The target was a DUF1476 domain-containing protein from Cohaesibacter.

Target sequence: MTTFDNREFGYEAKFAHDQEVIFRATARRNKLIAHWAADKLGFIEEEAGKYADLMIRNSLKVSDDDDVVHRILEDFRNHGMPWSEHRIRQKLSHFMSIALGEVTASA

Starting nanobody (VHH), numbered sequentially along the chain: QLQLVESGGGLVQAGGSMRLSCAASGSIDDTQIGWHRQAPGKQRELVAAIRRDGTKYDDSVKGRFTISRDNTKNTVYLQMNSLKVEDTAVYYCARVKRSSYEPKWYWGQGTQVTVSS

Computed backbone of the complex, before any changes:
Amino acid sequence: MTTFDNREFGYEAKFAHDQEVIFRATARRNKLIAHWAADKLGFIEEEAGKYADLMIRNSLKVSDDDDVVHRILEDFRNHGMPWSEHRIRQKLSHFMSIALGEVTASA
Amino acid sequence: QLQLVESGGGLVQAGGSMRLSCAASGSIDDTQIGWHRQAPGKQRELVAAIRRDGTKYDDSVKGRFTISRDNTKNTVYLQMNSLKVEDTAVYYCARVKRSSYEPKWYWGQGTQVTVSS
Repeated sequence: MTTFDNREFGYEAKFAHDQEVIFRATARRNKLIAHWAADKLGFIEEEAGKYADLMIRNSLKVSDDDDVVHRILEDFRNHGMPWSEHRIRQKLSHFMSIALGEVTASA
Repeated sequence: QLQLVESGGGLVQAGGSMRLSCAASGSIDDTQIGWHRQAPGKQRELVAAIRRDGTKYDDSVKGRFTISRDNTKNTVYLQMNSLKVEDTAVYYCARVKRSSYEPKWYWGQGTQVTVSS
């Protein structure tokens, strides 16, 4: 039997681990940006928590970043803060960097 | 539908004080109410907000402005001290409408605050 099969098995295990890290970081990123958005919208205490929890819960029905970005854009527009999509995606990228750092440090 | 009416605005010299009132047509017990302002050419921005369980202030007004409420009168107040020319704006009272998908703001008509140097 060739060592290629062992190499492929080890590659598959590393790929699965990298995907788990990305999944955990994505969940953490969404939590971070939801609370950031709640703060920007002026929600306080219980209202801030409810806003963030609802955003996270609703995002479970969509598999990509666009749903979070577009929900924040809509909420900000309705609040009189028409941020560009580009600015929101910059914030999302910033929080992903933070989330990746947190997830890899605790592993 | 909860209606909000602002009052108390006007002209004041820098360093002076002013109190704004926001009267609601119904109960404010379970509602977040906030004061927002919009200066010419700028976006509307939060100034202060109040709920049963807390308050929030923009950094630019901390220590100078105080938000408070009187549930028996369904009224929220903004006490503004040490006013600066930069505080000149239309001040809006706003209520956050609870929604599972699309939060909706209910705005008053606004009251002008002008701070002269």

All structures and effects described here were computed, and none was measured.

Trial 1 introduced A49P and G54L into CDR2 of the starting design, which served as the initial baseline. Ala49 had grazed target Gly42 and Ile44, and Gly54 had grazed target Ile44 and Glu45. The pair amounted to a predicted downgrade to binding and was dropped. The variant could not be placed reliably on the target. Either a rigid proline or the loss of a flexible glycine may have strained the backbone.

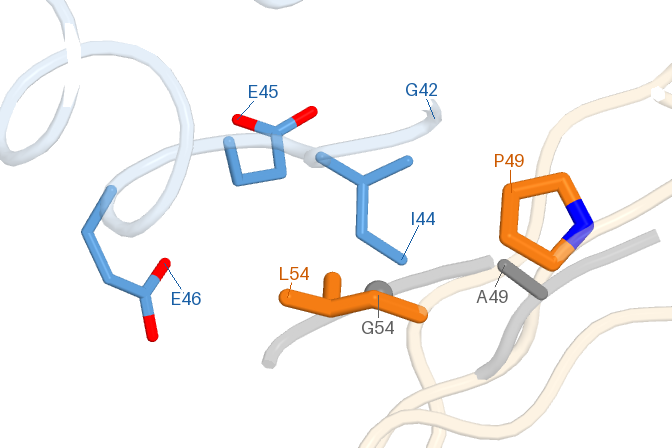
A49P and G54L, with old side chains in gray, new ones in orange, and target Gly42, Ile44, Glu45 and Glu46 in blue. Throughout, dashed lines are the polar contacts of just the one model drawn; a bond that most other predictions lack is treated as absent in the text.

Trial 2 combined A49M and T55M in CDR2, where both original residues lightly touched target Ile44 and Ala49 also brushed Gly42. With these substitutions introduced, predicted affinity fell sharply, and the baseline was kept. No dependable bound arrangement emerged. Long methionine side chains may have been hard to accommodate, although the two effects could not be separated.

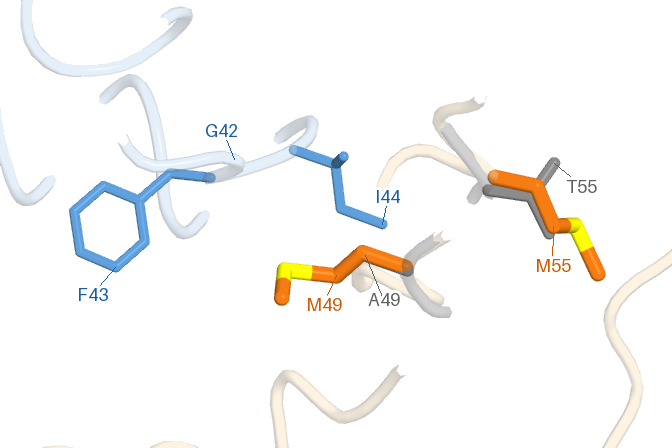
A49M and T55M overlaid on the baseline pose, beside target Gly42, Phe43 and Ile44.

Trial 3 paired I50V with T55N, at two CDR2 positions that made only marginal contact with target Ile44. The calculation indicated that binding would probably be severely compromised, so neither was retained. The binder's placement was uncertain, and the faint original contacts did not explain so large an effect.

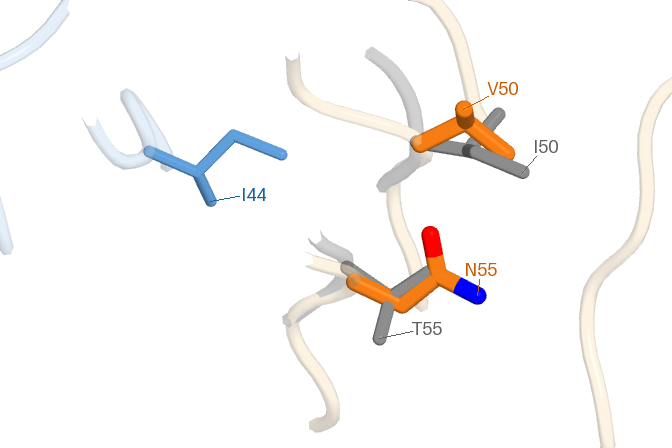
I50V and T55N overlaid on the baseline pose, beside target Ile44.

Trial 4 tested T55P alone, replacing the CDR2 threonine at the edge of target Ile44. It was likely a major setback for modelled binding and was discarded. No credible complex was obtained. Proline restricts the backbone and lacks an amide hydrogen, so it may have distorted this part of CDR2.

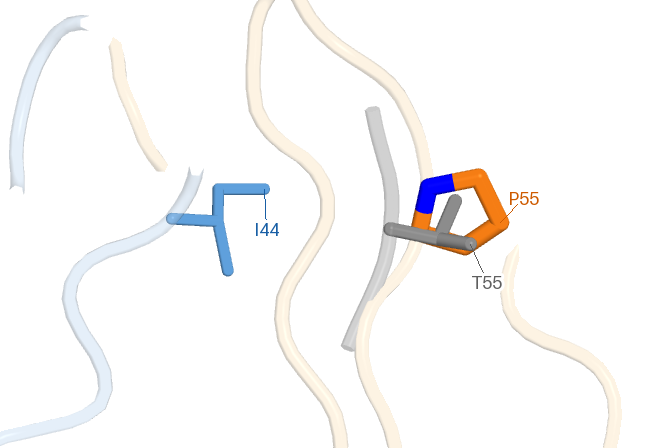
T55P superimposed on the baseline pose, with target Ile44.

Trial 5 made R98F in CDR3, removing an arginine that formed a salt bridge with target Glu47. In this baseline the substitution seemed inconsequential for predicted binding, and it was not adopted. Phe98 lay against target Phe43, Glu47, Lys50 and Tyr51. Elsewhere, binder Gln43 reached target Met81, and binder Leu46 replaced Lys56 in contacting target Gly42. The new packing plausibly just compensated for the lost charge pair.

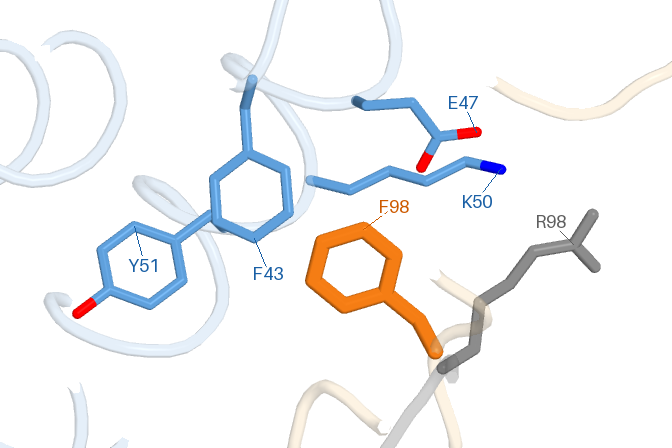
R98F among target Phe43, Glu47, Lys50 and Tyr51.

Trial 6 introduced P103F and W105L in CDR3, where Pro103 had rested on target Tyr51 and Trp105 on target His79. According to the model, the pair weakened the interface, and the baseline stood. The complex was too uncertain for new contacts to be assigned. Loss of the broad tryptophan ring was one possible cause, but neither substitution was isolated.

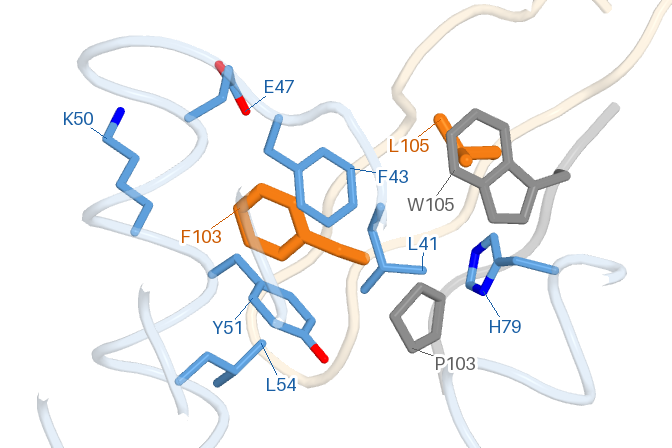
P103F and W105L, with target residues including Phe43, Tyr51, Leu54 and His79.

Trial 7 changed only the CDR3 tryptophan that lay against target His79, through W105N. This was a large predicted downgrade to binding and was rejected. The variant had no well-defined position on the target. Both replacements of Trp105 were smaller and nonaromatic, which suggested that a large ring was useful beside that histidine.

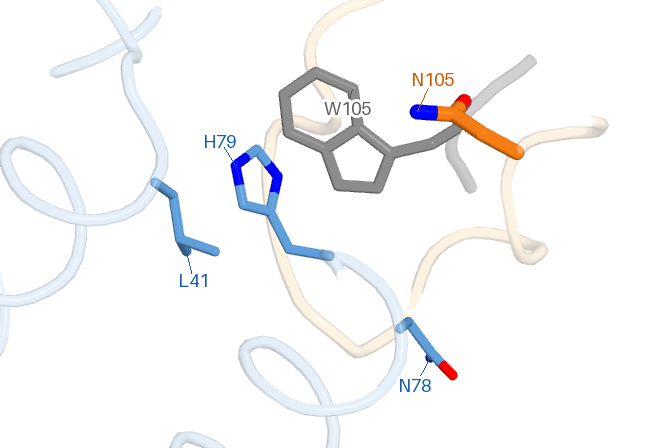
W105N overlaid on the baseline pose, near target Leu41, Asn78 and His79.

Trial 8 examined I50W, at a CDR2 residue that scarcely reached target Ile44. With tryptophan introduced, computed affinity dropped steeply, so Ile50 was retained. No trustworthy binding geometry resulted. Since the isoleucine offered little direct contact, its shape may have mattered mainly for supporting the nanobody's own fold.

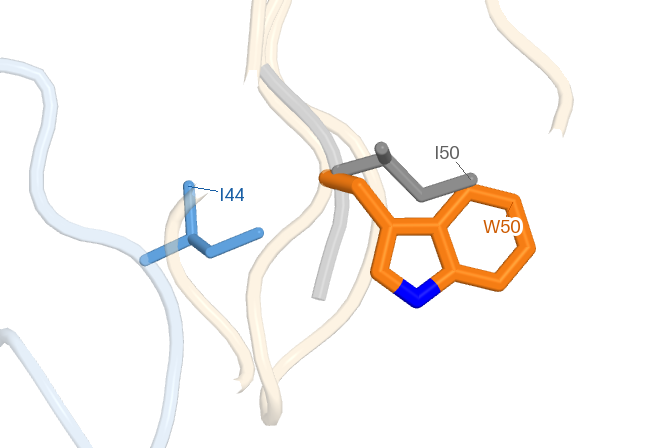
I50W superimposed on the baseline pose, next to target Ile44.

Trial 9 made P103Y in CDR3, where the proline had contacted only target Tyr51. The prediction was that binding would probably be improved, and the variant became the baseline. Tyr103 packed against target Phe43, Glu47, Tyr51 and Leu54, and hydrogen-bonded to Glu47 and the backbone of Tyr51. In the binder framework, Gln43 gained contact with target Met81, and Arg44 formed a backbone-to-backbone hydrogen bond with target Gly80. A ring of this size probably covered the largely hydrophobic patch around target Tyr51 more fully than proline could.

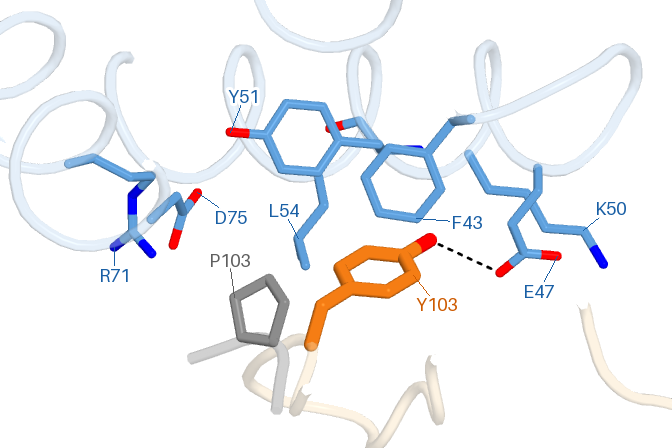
P103Y, with target residues including Phe43, Glu47, Tyr51 and Leu54.

Trial 10 tested R51N in CDR2. Arg51 had touched target Ile44 and formed salt bridges with Glu46 and Glu47, while lying near the target's positively charged Lys50. The substitution was likely a wash for predicted binding and was not carried forward. Asn51 kept only the Ile44 contact. Relief of charge repulsion may have offset the lost salt bridges, or those bridges may have contributed little.

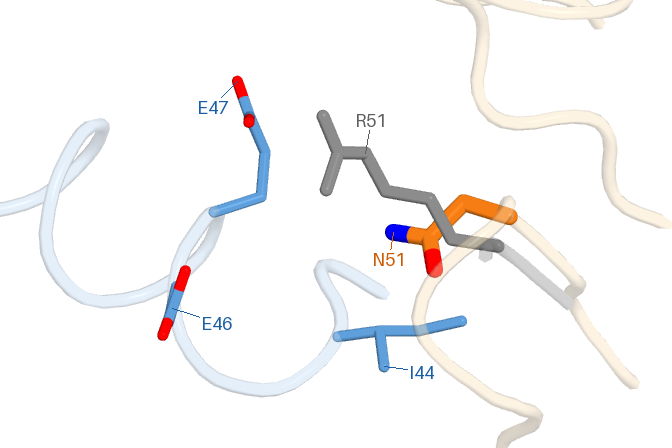
R51N beside target Ile44, Glu46 and Glu47.

Trial 11 applied I50Y to the CDR2 isoleucine that skimmed target Ile44. Placed in the baseline, it seemed strongly unfavorable to modelled binding and was set aside. The model gave no reliable complex. As with tryptophan, an aromatic ring may have fitted poorly into a space shaped for isoleucine.

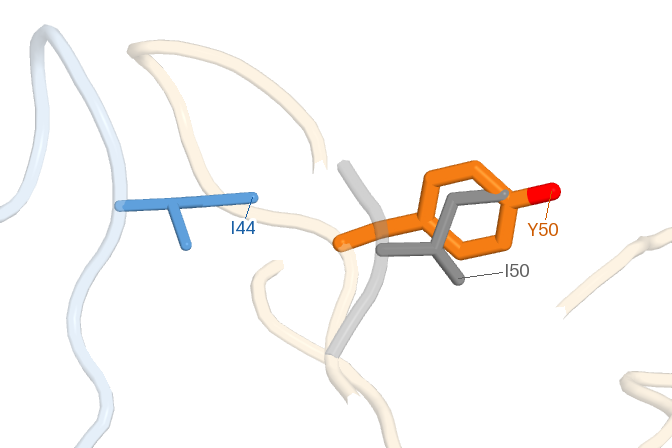
I50Y overlaid on the baseline pose, near target Ile44.

Trial 12 combined R98F and Y103F in CDR3. Arg98 had formed a salt bridge with target Glu47 and pressed against the like-charged Lys50. Tyr103 had contacted target Phe43, Glu47, Tyr51 and Leu54, with hydrogen bonds to Glu47 and the Tyr51 backbone. The model indicated a stronger interface, and both substitutions entered the baseline. Both phenylalanines packed against target Phe43, Tyr51 and Leu54, with Phe98 also reaching target Glu47 and Lys50, and Phe103 reaching target Asp75. The backbone of binder Gln32 gained a hydrogen bond to target Glu47. R98F had been neutral alongside Pro103, so the two rings may have complemented each other, but Y103F was not tested alone and the credit could not be divided.

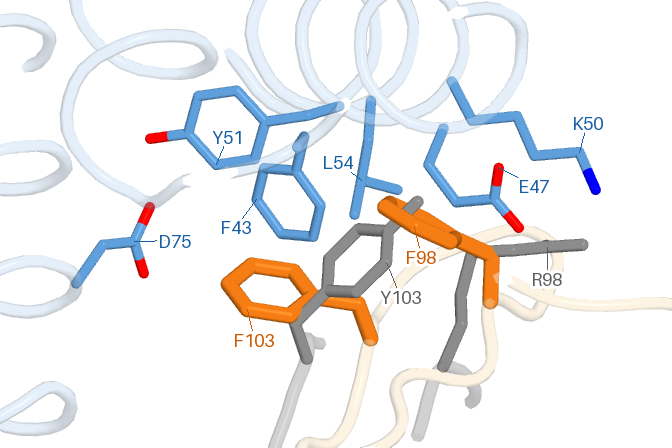
R98F and Y103F among target Phe43, Glu47, Lys50, Tyr51, Leu54 and Asp75.

Trial 13 made A49Q in CDR2, where the alanine now sat against target Ile44. It represented a severe downgrade to predicted binding, and Ala49 stayed. The variant's contacts could not be established. Every replacement of Ala49 was larger and accompanied a poorer result, suggesting limited room, although only glutamine was tested alone.

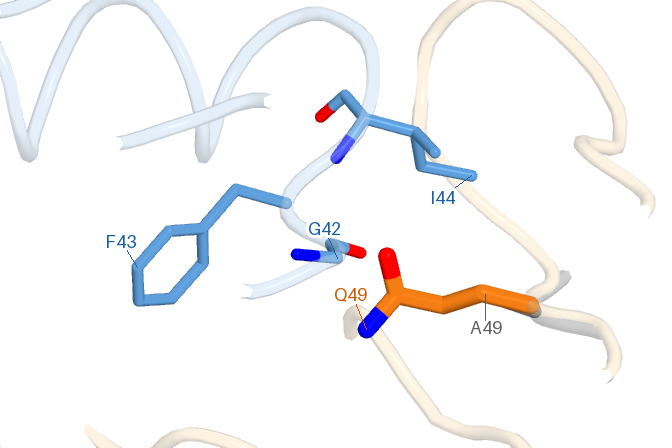
A49Q superimposed on the baseline pose, beside target Gly42, Phe43 and Ile44.

Trial 14 tested Y101L in CDR3. Tyr101 had leaned on target Arg57 and hydrogen-bonded through its own backbone to target Asn58. With leucine introduced, predicted affinity held about steady, and the baseline was unchanged. Leu101 only grazed target Leu54 and Asn58, and binder Phe98 lost contact with Leu54. These interactions therefore appeared to contribute little.

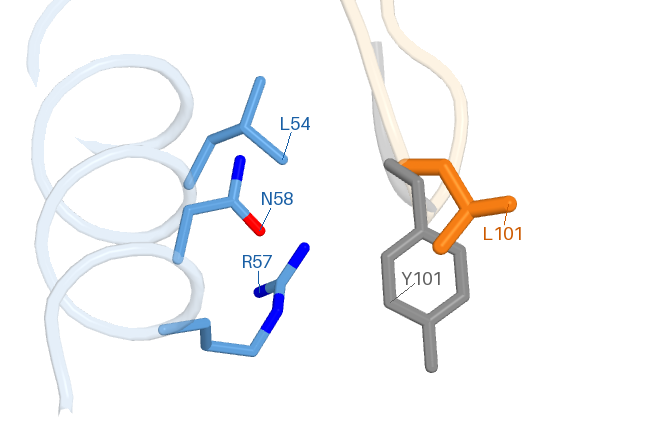
Y101L near target Leu54, Arg57 and Asn58.

Trial 15 introduced F103K, replacing the CDR3 ring that contacted target Phe43, Tyr51, Leu54 and Asp75. By the calculation, binding would probably be compromised, so Phe103 was kept. Lys103 formed a salt bridge with target Asp75 and still touched Tyr51 and Leu54, but no longer Phe43. Hydrogen bonds from binder Gln32 to target Glu47 and from binder His36 to target His79 also disappeared. The new charge pair apparently could not replace aromatic packing.

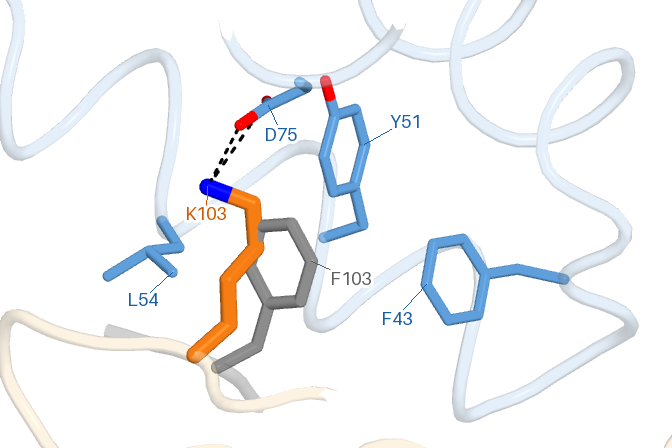
F103K among target Phe43, Tyr51, Leu54 and Asp75.

Trial 16 paired Y101G with F103W in CDR3. Tyr101 had engaged target Arg57 and Asn58, while Phe103 had covered target Phe43, Tyr51, Leu54 and Asp75. The pair was likely a large setback for computed binding and was discarded. Gly101 hardly reached target Leu54. Trp103 kept target Phe43 and Tyr51 but exchanged Leu54 and Asp75 for Glu47 and Lys50, and the same Gln32 and His36 hydrogen bonds were lost from the binder. The bulkier ring may have displaced the loop, glycine may have loosened it, or both.

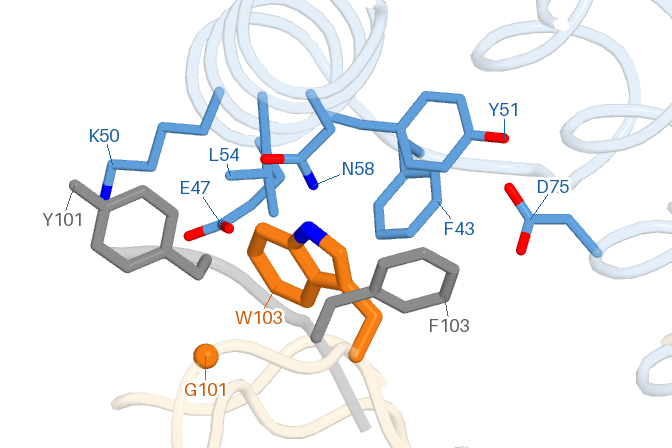
Y101G and F103W, with target residues including Phe43, Glu47, Lys50, Tyr51 and Leu54.

Trial 17 combined F98L and Y101F in CDR3. Phe98 had spanned target Phe43, Glu47, Lys50, Tyr51 and Leu54, and Tyr101 had met target Arg57 and Asn58. Together the substitutions seemed unfavorable to predicted binding, and neither was adopted. Leu98 touched only target Lys50, while Phe101 kept the backbone bond to target Asn58 but lost Arg57. Binder Gln32 also parted from target Glu47. Since position 101 had tolerated leucine, reduced packing at 98 was a plausible cause, though it was not isolated.

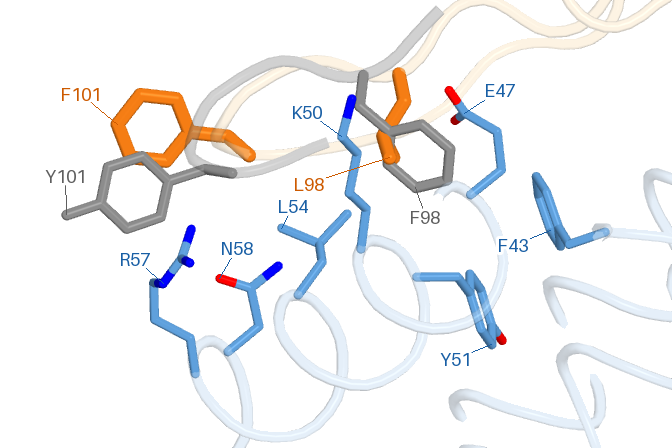
F98L and Y101F, with target residues including Phe43, Lys50, Tyr51, Arg57 and Asn58.

Trial 18 made G54K in CDR2, where the glycine only brushed target Ile44. The model indicated that it strengthened the interface, and it joined the baseline. Lys54 made merely glancing contact with target Ile44 and Glu45. Binder Lys56 regained contact with target Gly42, while binder Trp105 lost a hydrogen bond to target His79. These contacts did not clearly explain the gain. A positive charge may have suited the target's acidic Glu45 to Glu47 stretch, although Lys54 formed no salt bridge.

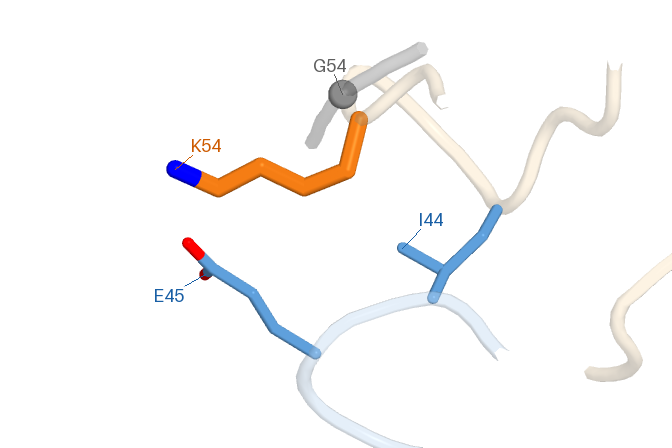
G54K beside target Ile44 and Glu45.

The best design overall carried G54K, R98F and P103F relative to the start. It was predicted to bind far better than the starting design, and its interface was modelled with moderate confidence.

Final sequence: QLQLVESGGGLVQAGGSMRLSCAASGSIDDTQIGWHRQAPGKQRELVAAIRRDKTKYDDSVKGRFTISRDNTKNTVYLQMNSLKVEDTAVYYCARVKFSSYEFKWYWGQGTQVTVSS

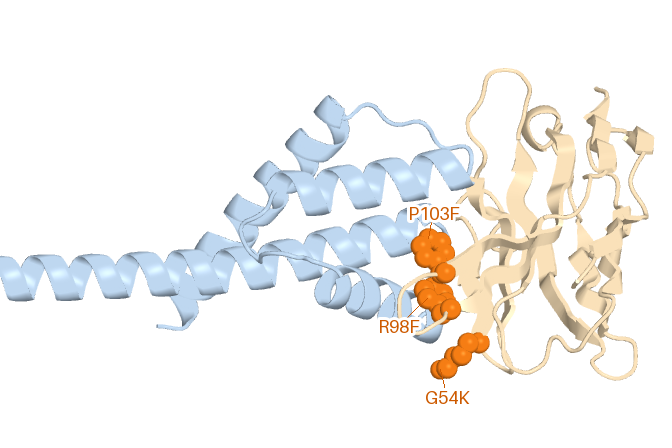
The whole final complex, with the target in pale blue, the binder in pale orange and the side chains that differ from the start as orange spheres.

The predictions favored aromatic packing on the target patch formed by Phe43, Tyr51 and Leu54, best supplied by phenylalanines at binder positions 98 and 103 together. They also favored keeping binder Trp105 against target His79, which framework His36 and Trp107 contacted as well. In CDR2, the preferred residues were a small alanine at 49, isoleucine at 50, lysine at 54 and threonine at 55. Binder Gln32 hydrogen-bonded to the target backbone at Gly42 and Ile44, and binder Lys56 paired with target Asp39, although neither was varied. Binder positions 51 and 101 were more forgiving, accepting asparagine and leucine respectively. The predictions argued against larger side chains at 49 or 50, proline at 55, a small polar residue at 105, and trading the ring at 103 for a salt bridge.